# Reading a nanobody interface on a glycerol acyltransferase

The target is a glycerol acyltransferase from Nevskiaceae. Its site combines strands, neighbouring loops and one face of a helix, and the binder is a nanobody of 123 residues.

Target sequence: MDREDRIAIGAHVPRRQRPLLRRLGRAVLRSFGWRLQVTVPDVPKLVVIAAPHTSNWDFVFGMAAVLALDLDVHWLGKHTLFRGIWGRPLRALGGIAVDRQAAGGVVRQSSDAFVAHEQLIIALAPEGTRSRVARWKRGFYHIATAADVPVLVAYIDYRTRTVGANLLVWPTGDWDRDMRPVFAFYDGVTPKRPADFATEPPLPAPSRATATARR

Starting nanobody: QVQLQESGGGLVQPGGSLRLSCAASGFTFGNVFMNWVRQAPGEGREWVSSIHLAKGLTWYADSVKGRFTIARDNVKNTLYLLMDSLKSDDTAVYYCARSLFWTPGGIDEFDSWGQGTQVTVSS

This is the structural model for those sequences.
């Protein structure tokens, strides 16, 4: 089986321009036998979503991929991750602390950032936490819709040791329709479901009519 | 009902050019993707090019990059594929197709397909 990287990044995608960090990211991936399957469209602004994190290794390989690709990614993390000695390094790697209790703060702050900058990548987990939930939070969708930017779907596959981002959705305003291929991708409708990949993404909620009938 | 009809195929010599058209009806050009896919004799379908109709963003397979140009006319609801420097390897039936999302080389989730137009490149 070929284990080649496949990388295609649009010219206007924001770059960190940090050659030493790029080499570090590549060294980490090579040391653990990881590869990249990443296609980023030629846009200056986008939202990246990643499957829920189940361990710190998800962050290690995801961040290594971001550095190896020389991408200027601003990722949203739970504010508790930034307390203590890890706060400064995590912010240097693009981390932005968010308090999920702040009313409208994450969506509004992210939308305002897209207006204020000509180039911007915001990355976040769709659940807003690292735990499994019955339904995805829609903050990323509202951010992408308000800013009129695409959503790039990222994943980490431990079976194939791949960090990938290959699926692009442009929100149309119809959540269920836009997200059906995203949920199918995360549910592992392909012939082989990696254990980490297939067990971590939340299942799509039942139809709205069915879900509301019980409540 | 979404309907897609390709036209503009034909016989051309190597190094020649063709322009394919895809007339679309049953939806408004907007926040969707349109795609060109080809199928050579005895081969599977191969993704060729994509465009986001509202934003004009384009993608090309490596095999056609620099030779083919995808374009659209949102007023006429028409998708185009301008093919230059044609090679015998480009001989195929060319299809246009619509999708709600995009992934590199992916054709599995296209929701509407045209009937195809034959392009033959031979001396």
């Amino acid at each position: 089986m070929d284990r080649e990287d496949r990388i295609a990044i649009g010219a206007h995608v924001p770059r960190r321009q940090r050659p030493l960090l790029r080499r570090l990211g590549r060294a980490v991936l090579r040391s653990f036998g990881w590869r990249l399957q990443v296609t980023v469209p030629d846009v200056p602004k986008l939202v990246v979503i990643a499957a829920p994190h189940t361990s710190n290794w998800d962050f290690v390989f995801g961040m290594a991929a971001v550095l190896a690709l020389d991408l200027d990614v601003h990722w949203l993390g739970k504010h508790t991750l930034f307390r203590g000695i890890w706060g400064r390094p995590l912010r240097a790697l693009g981390g932005i602390a968010v308090d999920r209790q702040a009313a409208g703060g994450v969506v509004r702050q992210s939308s305002d950032a897209f207006v204020a900058h000509e180039q911007l990548i915001i990355a976040l987990a769709p659940e807003g936490t690292r735990s499994r939930v019955a339904r995805w939070k829609r903050g990323f969708y509202h951010i992408a819709t308000a800013a009129d930017v695409p959503v790039l779907v990222a994943y980490i596959d431990y079976r194939t040791r791949t960090v990938g981002a290959n699926l692009l959705v442009w929100p149309t305003g119809d959540w269920d329709r836009d997200m059906r291929p995203v949920f199918a991708f995360y549910d592992g409708v392909t012939p082989k479901r990696p254990a980490d990949f297939a067990t971590e993404p939340p299942l799509p909620a039942p139809s709205r009519a069915t879900a509301t009938a019980r409540r | 009902q979404v309907q897609l009809q390709e036209s503009g195929g034909g016989l051309v010599q190597p190094g020649g050019s063709l322009r394919l058209s895809c007339a679309a009806s049953g939806f408004t050009f907007g926040n969707v993707f349109m795609n060109w896919v080809r199928q050579a004799p005895g081969e599977g379908r191969e993704w060729v090019s994509s465009i986001h109709l509202a934003k004009g963003l384009t993608w090309y397979a490596d095999s056609v990059k620099g030779r083919f140009t995808i374009a659209r006319d949102n007023v006429k609801n028409t998708l185009y594929l301008l093919m230059d420097s044609l090679k015998s390897d480009d001989t195929a039936v060319y299809y246009c197709a619509r999708s709600l999302f995009w992934t590199p080389g992916g054709i599995d989730e296209f929701d509407s397909w045209g009937q195809g137009t034959q392009v033959t490149v031979s001396s």

Residues are numbered sequentially along each chain, not by an antibody scheme. Every structure and outcome here comes from computation, and nothing is measured in a lab.

At the start, the binder's CDR2 loop gathers around target Trp170, while CDR1 touches target Leu168. CDR3 runs along the target strand from Asn166 to Leu168 and reaches the helix at Arg177 and Pro181. Each mutant is compared with the baseline, the best design so far.

## Phe101 to Ser and Gly106 to Arg

Q: What happens when the binder's CDR3 takes Phe101 to Ser together with Gly106 to Arg?

A: Computed binding goes up sharply, and both swaps enter the baseline. Phe101 lies against target Leu167 and Pro181, whereas the small serine keeps only Pro181. Position 106 has no lasting partner either way. As the binder shifts, its Phe33 gains target Trp170, and its Thr103 trades a hydrogen bond to the target Asn166 backbone for packing. Removing the ring may let the loop settle, though this mutant cannot separate the swaps.

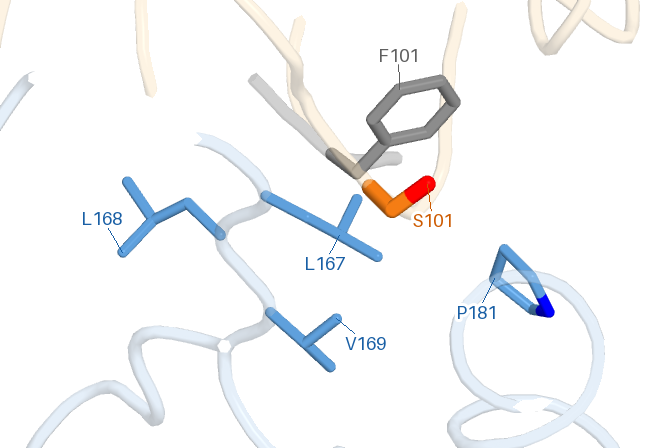
Phe101 to Ser, with the old side chain gray, the new one orange, and target Leu167, Leu168, Val169 and Pro181 blue. In every panel, a dashed line is a polar contact in that particular model; a bond that most other predictions lack is treated as absent in the text.

## Lys55 to Arg and Glu109 to Tyr

Q: How does the binder fare with Lys55 to Arg in CDR2 and Glu109 to Tyr in CDR3?

A: It ranks far worse, so the baseline stays. Lys55 forms a salt bridge with target Asp148 and rests on Trp170, while Glu109 only grazes target Pro181. The mutant cannot be placed reliably, so its contacts are unknown. Arginine keeps the charge but changes the shape, and tyrosine adds bulk; either could be responsible.

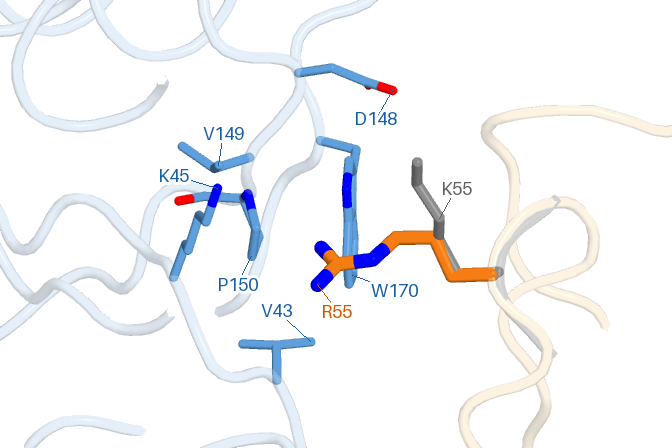
Lys55 to Arg, overlaid on the baseline pose, with target residues including Asp148 and Trp170.

## Gly105 to Asp

Q: What does Gly105 to Asp do by itself in CDR3?

A: The mutant underperforms in silico and is set aside. Glycine has no stable target contact, and aspartate adds a hydrogen bond to target Asn166. The binder moves, however: CDR3 gains contacts with target Asn166, Leu167 and Phe185, but binder Thr103 leaves Asn166, and binder Asn31 and Phe33 both leave target Trp170. Those losses plausibly outweigh the gains.

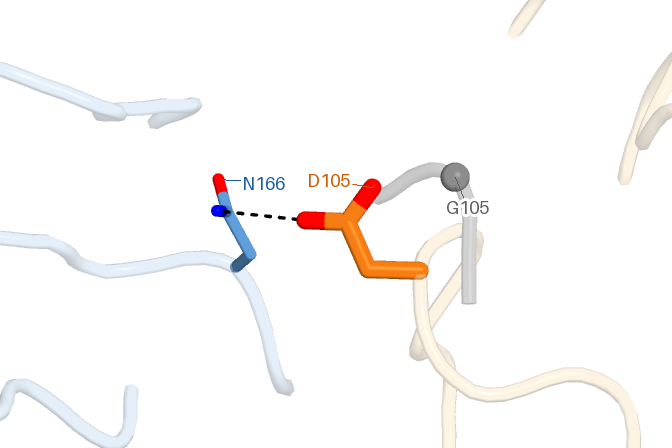
Gly105 to Asp beside target Asn166, with the old binder overlaid on the new pose.

## Pro104 to Tyr

Q: And Pro104 to Tyr, one step back along the loop?

A: This swap is predicted to impair binding severely and is dropped. Proline sits against target Thr39 and Asn166, and with tyrosine no dependable arrangement emerges. Proline is compact and restricts the backbone, so the mutant may lose the loop's shape, lack room for its ring, or both.

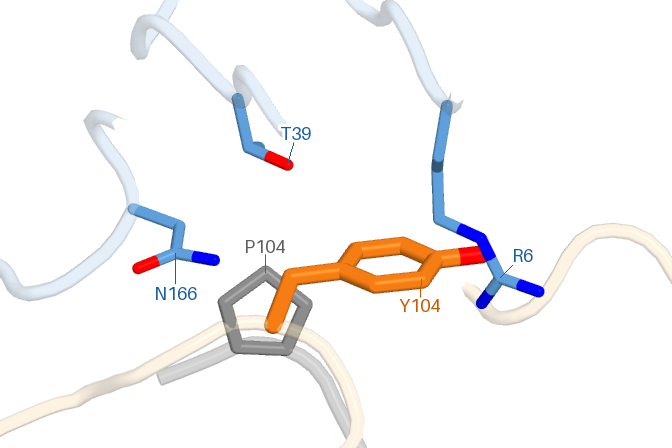
Pro104 to Tyr, with target Arg6, Thr39 and Asn166.

## Phe110 to Val

Q: Where does Phe110 to Val, late in CDR3, leave the design?

A: It outperforms the baseline in silico, and Val110 is carried forward. Neither side chain holds a consistent contact with the target, so contacts do not explain the gain. The pose does change, which may reflect an indirect effect on how CDR3 sits.

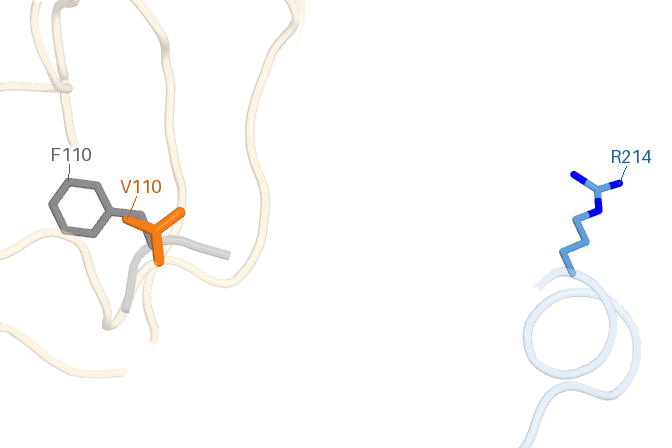
Phe110 to Val, with target Arg214.

## Lys55 to Arg and Pro104 to Ser

Q: Suppose the binder combines Lys55 to Arg with Pro104 to Ser. What follows?

A: Computed binding goes down steeply, and neither swap is kept. In the baseline, Lys55 meets target Asp148 and Trp170, and Pro104 meets target Thr39 and Asn166. The mutant's placement is too uncertain to read. Serine is small, so any harm at 104 would suggest a need for proline's shape, but the arginine clouds that inference.

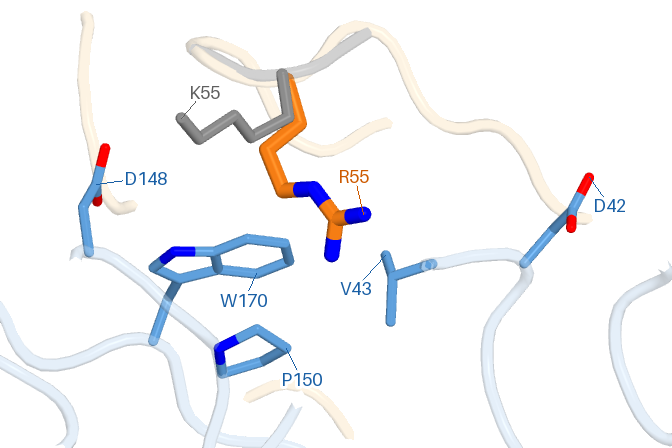
Lys55 to Arg, superimposed on the baseline pose, near target Val43, Asp148 and Trp170.

## Ser101 to Phe and Thr103 to Asn

Q: What comes of Ser101 to Phe alongside Thr103 to Asn in CDR3?

A: The pair is far inferior by the score, and the baseline holds. Ser101 touches target Pro181 and Thr103 touches target Asn166, but their replacements yield no trustworthy complex. One swap restores a bulky ring and the other removes a branched side chain, and their effects are entangled here.

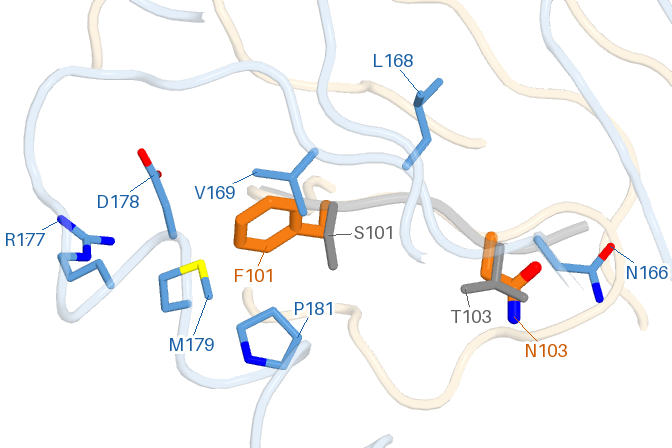
Ser101 to Phe and Thr103 to Asn, overlaid on the baseline pose, with target residues including Asn166, Leu168 and Pro181.

## Ser101 to Phe

Q: What if Ser101 to Phe is the only swap?

A: It ranks far worse and is discarded. Serine's modest contact with target Pro181 gives way to a binder with no reliable position. Because binder Arg106 is still present, this comparison isolates position 101: serine is strongly preferred, perhaps because space between the target's strand and helix is tight.

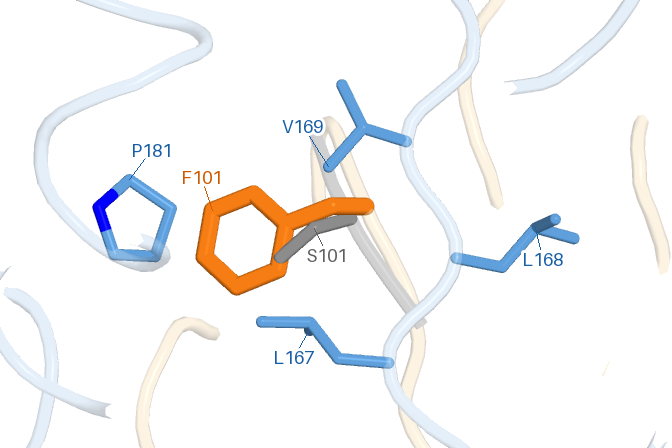
Ser101 to Phe, with target Leu167, Leu168, Val169 and Pro181.

## Lys55 to Arg and Trp102 to Leu

Q: How do Lys55 to Arg in CDR2 and Trp102 to Leu in CDR3 play out?

A: The mutant underperforms badly in silico, leaving the baseline unchanged. Trp102 covers target Thr39 and Leu168, and its backbone hydrogen-bonds to that of Leu168. Leucine could make the same bond but offers less surface to support it. The mutant has no credible pose, and the partner of target Asp148 changes too, so the cause remains open.

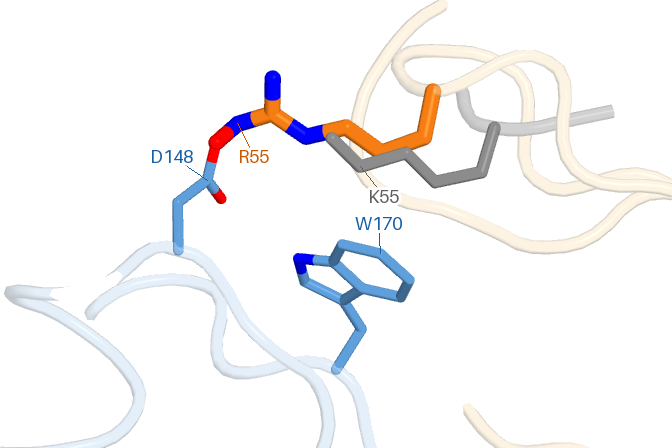
Lys55 to Arg, with target Asp148 and Trp170.

## His52 to Gln

Q: What is the effect of His52 to Gln in CDR2?

A: Computed binding goes down a long way, so histidine stays. Both residues lie against target Trp170, although the binder shifts. A flat imidazole ring probably suits the tryptophan's indole better than a flexible amide does. Keeping a contact need not mean keeping its quality.

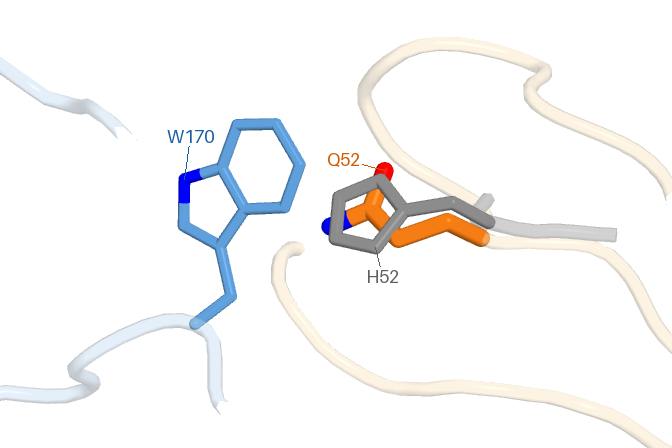
His52 to Gln beside target Trp170.

## Leu100 to Val

Q: How does Leu100 to Val in CDR3 compare?

A: It is superior by the score and becomes the baseline. Leucine contacts target Arg177 alone, whereas valine, in an adjusted pose, reaches both Arg177 and Pro181. The shorter hydrophobic side chain seems to let the loop fit more closely against the helix.

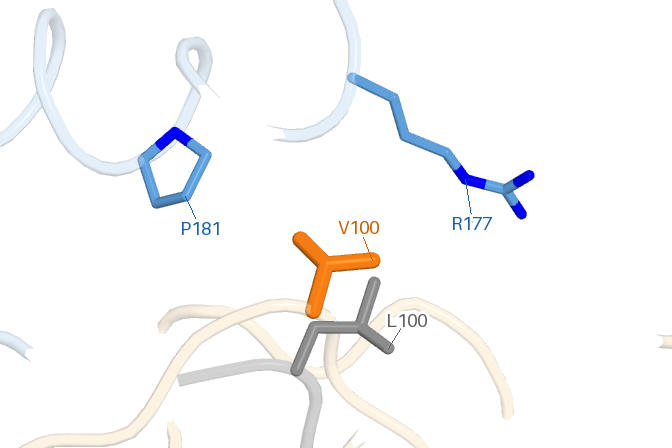
Leu100 to Val, with target Arg177 and Pro181.

## Asp108 to Val

Q: What about Asp108 to Val, which removes a charge from CDR3?

A: It ranks about the same, and the baseline keeps aspartate. Neither residue engages the target steadily. With a shift in pose, binder Glu109 meets target Arg180, and binder Thr103 exchanges packing on target Asn166 for a hydrogen bond to its backbone and contact with Leu167. These rearrangements bring no clear net benefit.

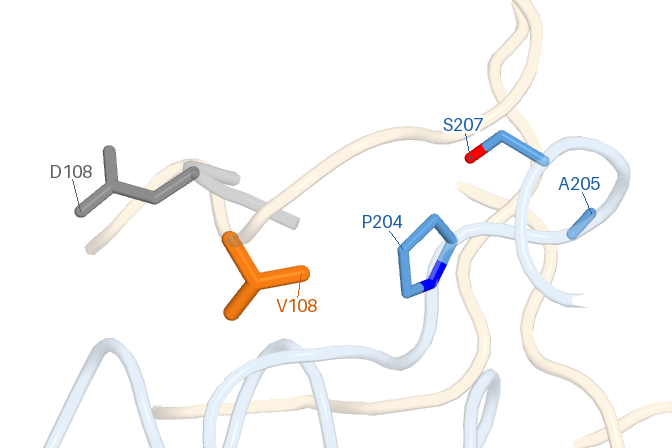
Asp108 to Val, with target Pro204, Ala205 and Ser207.

## Ser101 to Phe beside Val100

Q: With valine now next door in the binder, how does Ser101 to Phe fare?

A: It is predicted to impair binding greatly, and serine remains. This time the contacts are readable: phenylalanine keeps target Pro181 and adds Leu167. Binder Thr103 also gains Leu167 and trades packing on target Asn166 for a hydrogen bond to its backbone. The added contacts do not account for the loss, though fitting the ring may strain the loop.

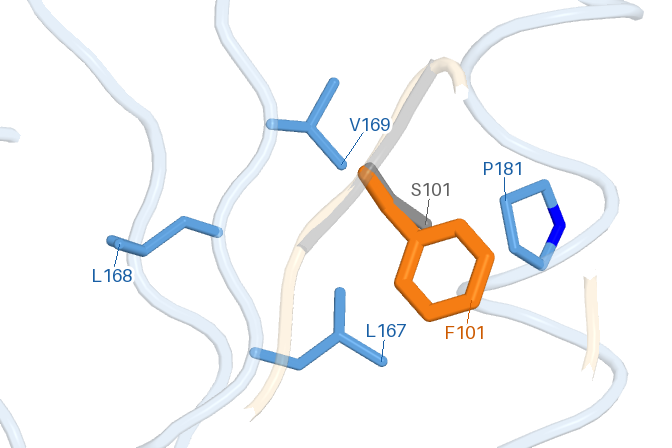
Ser101 to Phe among target Leu167, Leu168, Val169 and Pro181.

## Thr103 to Ile and Gly105 to Asp

Q: What results when CDR3 carries both Thr103 to Ile and Gly105 to Asp?

A: The pair is predicted to improve binding, and both swaps join the baseline. Threonine touches only target Asn166, while isoleucine extends to the hydrophobic Leu167 and Phe185 as well. In the shifted pose, Asp105 forms a salt bridge with target Arg6, where glycine has no regular partner. Asp105 alone ranks worse on an earlier baseline, so isoleucine may supply the gain, or the altered loop may make the aspartate useful.

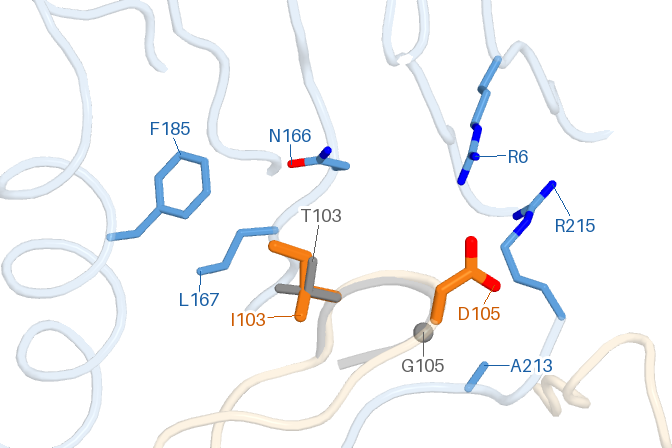
Thr103 to Ile and Gly105 to Asp, with target residues including Arg6, Asn166, Leu167 and Phe185.

## Lys55 to Arg and Trp59 to Tyr

Q: What do Lys55 to Arg and Trp59 to Tyr do together in CDR2?

A: The mutant is far inferior by the score and is not adopted. Arg55 keeps lysine's contacts with target Asp148 and Trp170 and adds a hydrogen bond to the Asp148 backbone. Trp59 rests on target Leu168, but tyrosine merely brushes it and Pro41, and binder Trp102 loses Leu168 as the pose moves. Binder Glu109 gains target Arg180. Poorer cover of Leu168 is a plausible cause, although neither swap is tested alone.

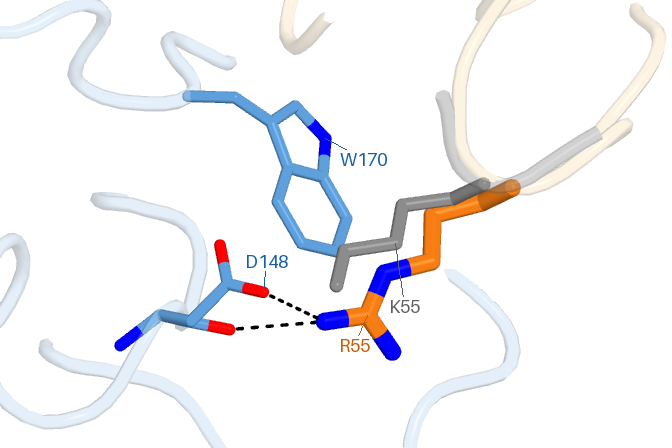
Lys55 to Arg beside target Asp148 and Trp170.

## What this target wants

The best design overall carries Leu100 to Val, Phe101 to Ser, Thr103 to Ile, Gly105 to Asp, Gly106 to Arg and Phe110 to Val, all in CDR3. It ranks far better than the start.

Final nanobody: QVQLQESGGGLVQPGGSLRLSCAASGFTFGNVFMNWVRQAPGEGREWVSSIHLAKGLTWYADSVKGRFTIARDNVKNTLYLLMDSLKSDDTAVYYCARSVSWIPDRIDEVDSWGQGTQVTVSS

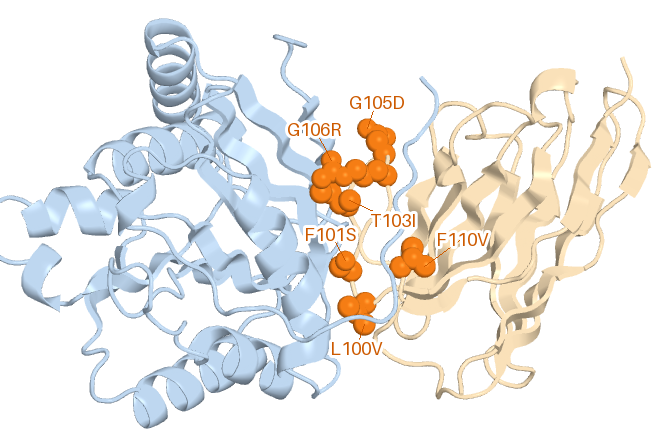
The whole final complex, with the target pale blue, the binder pale orange and side chains that differ from the start as orange spheres.

The predictions favor a binder that surrounds target Trp170 and Leu168 with rings: His52 on the former, Trp59 and Trp102 on the latter, and Phe33 on both. They also favor keeping binder Lys55 opposite target Asp148. Every mutant with arginine there ranks far worse, though each carries a second swap.

Against the target helix, the preferred binder residues are small, with valine at 100 and serine at 101. Along the strand, the best design uses the backbone hydrogen bond of Trp102, a hydrophobic Ile103 and a compact Pro104. Its Asp105 and Asp111 pair with target Arg6 and Arg177, although Asp105 is favored only in a design that also has Ile103. Valine is preferred to phenylalanine at 110, without a steady contact.

The clearest things to avoid in the binder, by these predictions, are phenylalanine at 101, tyrosine at 104 and glutamine at 52, along with swaps that loosen its packing on target Trp170 or Leu168.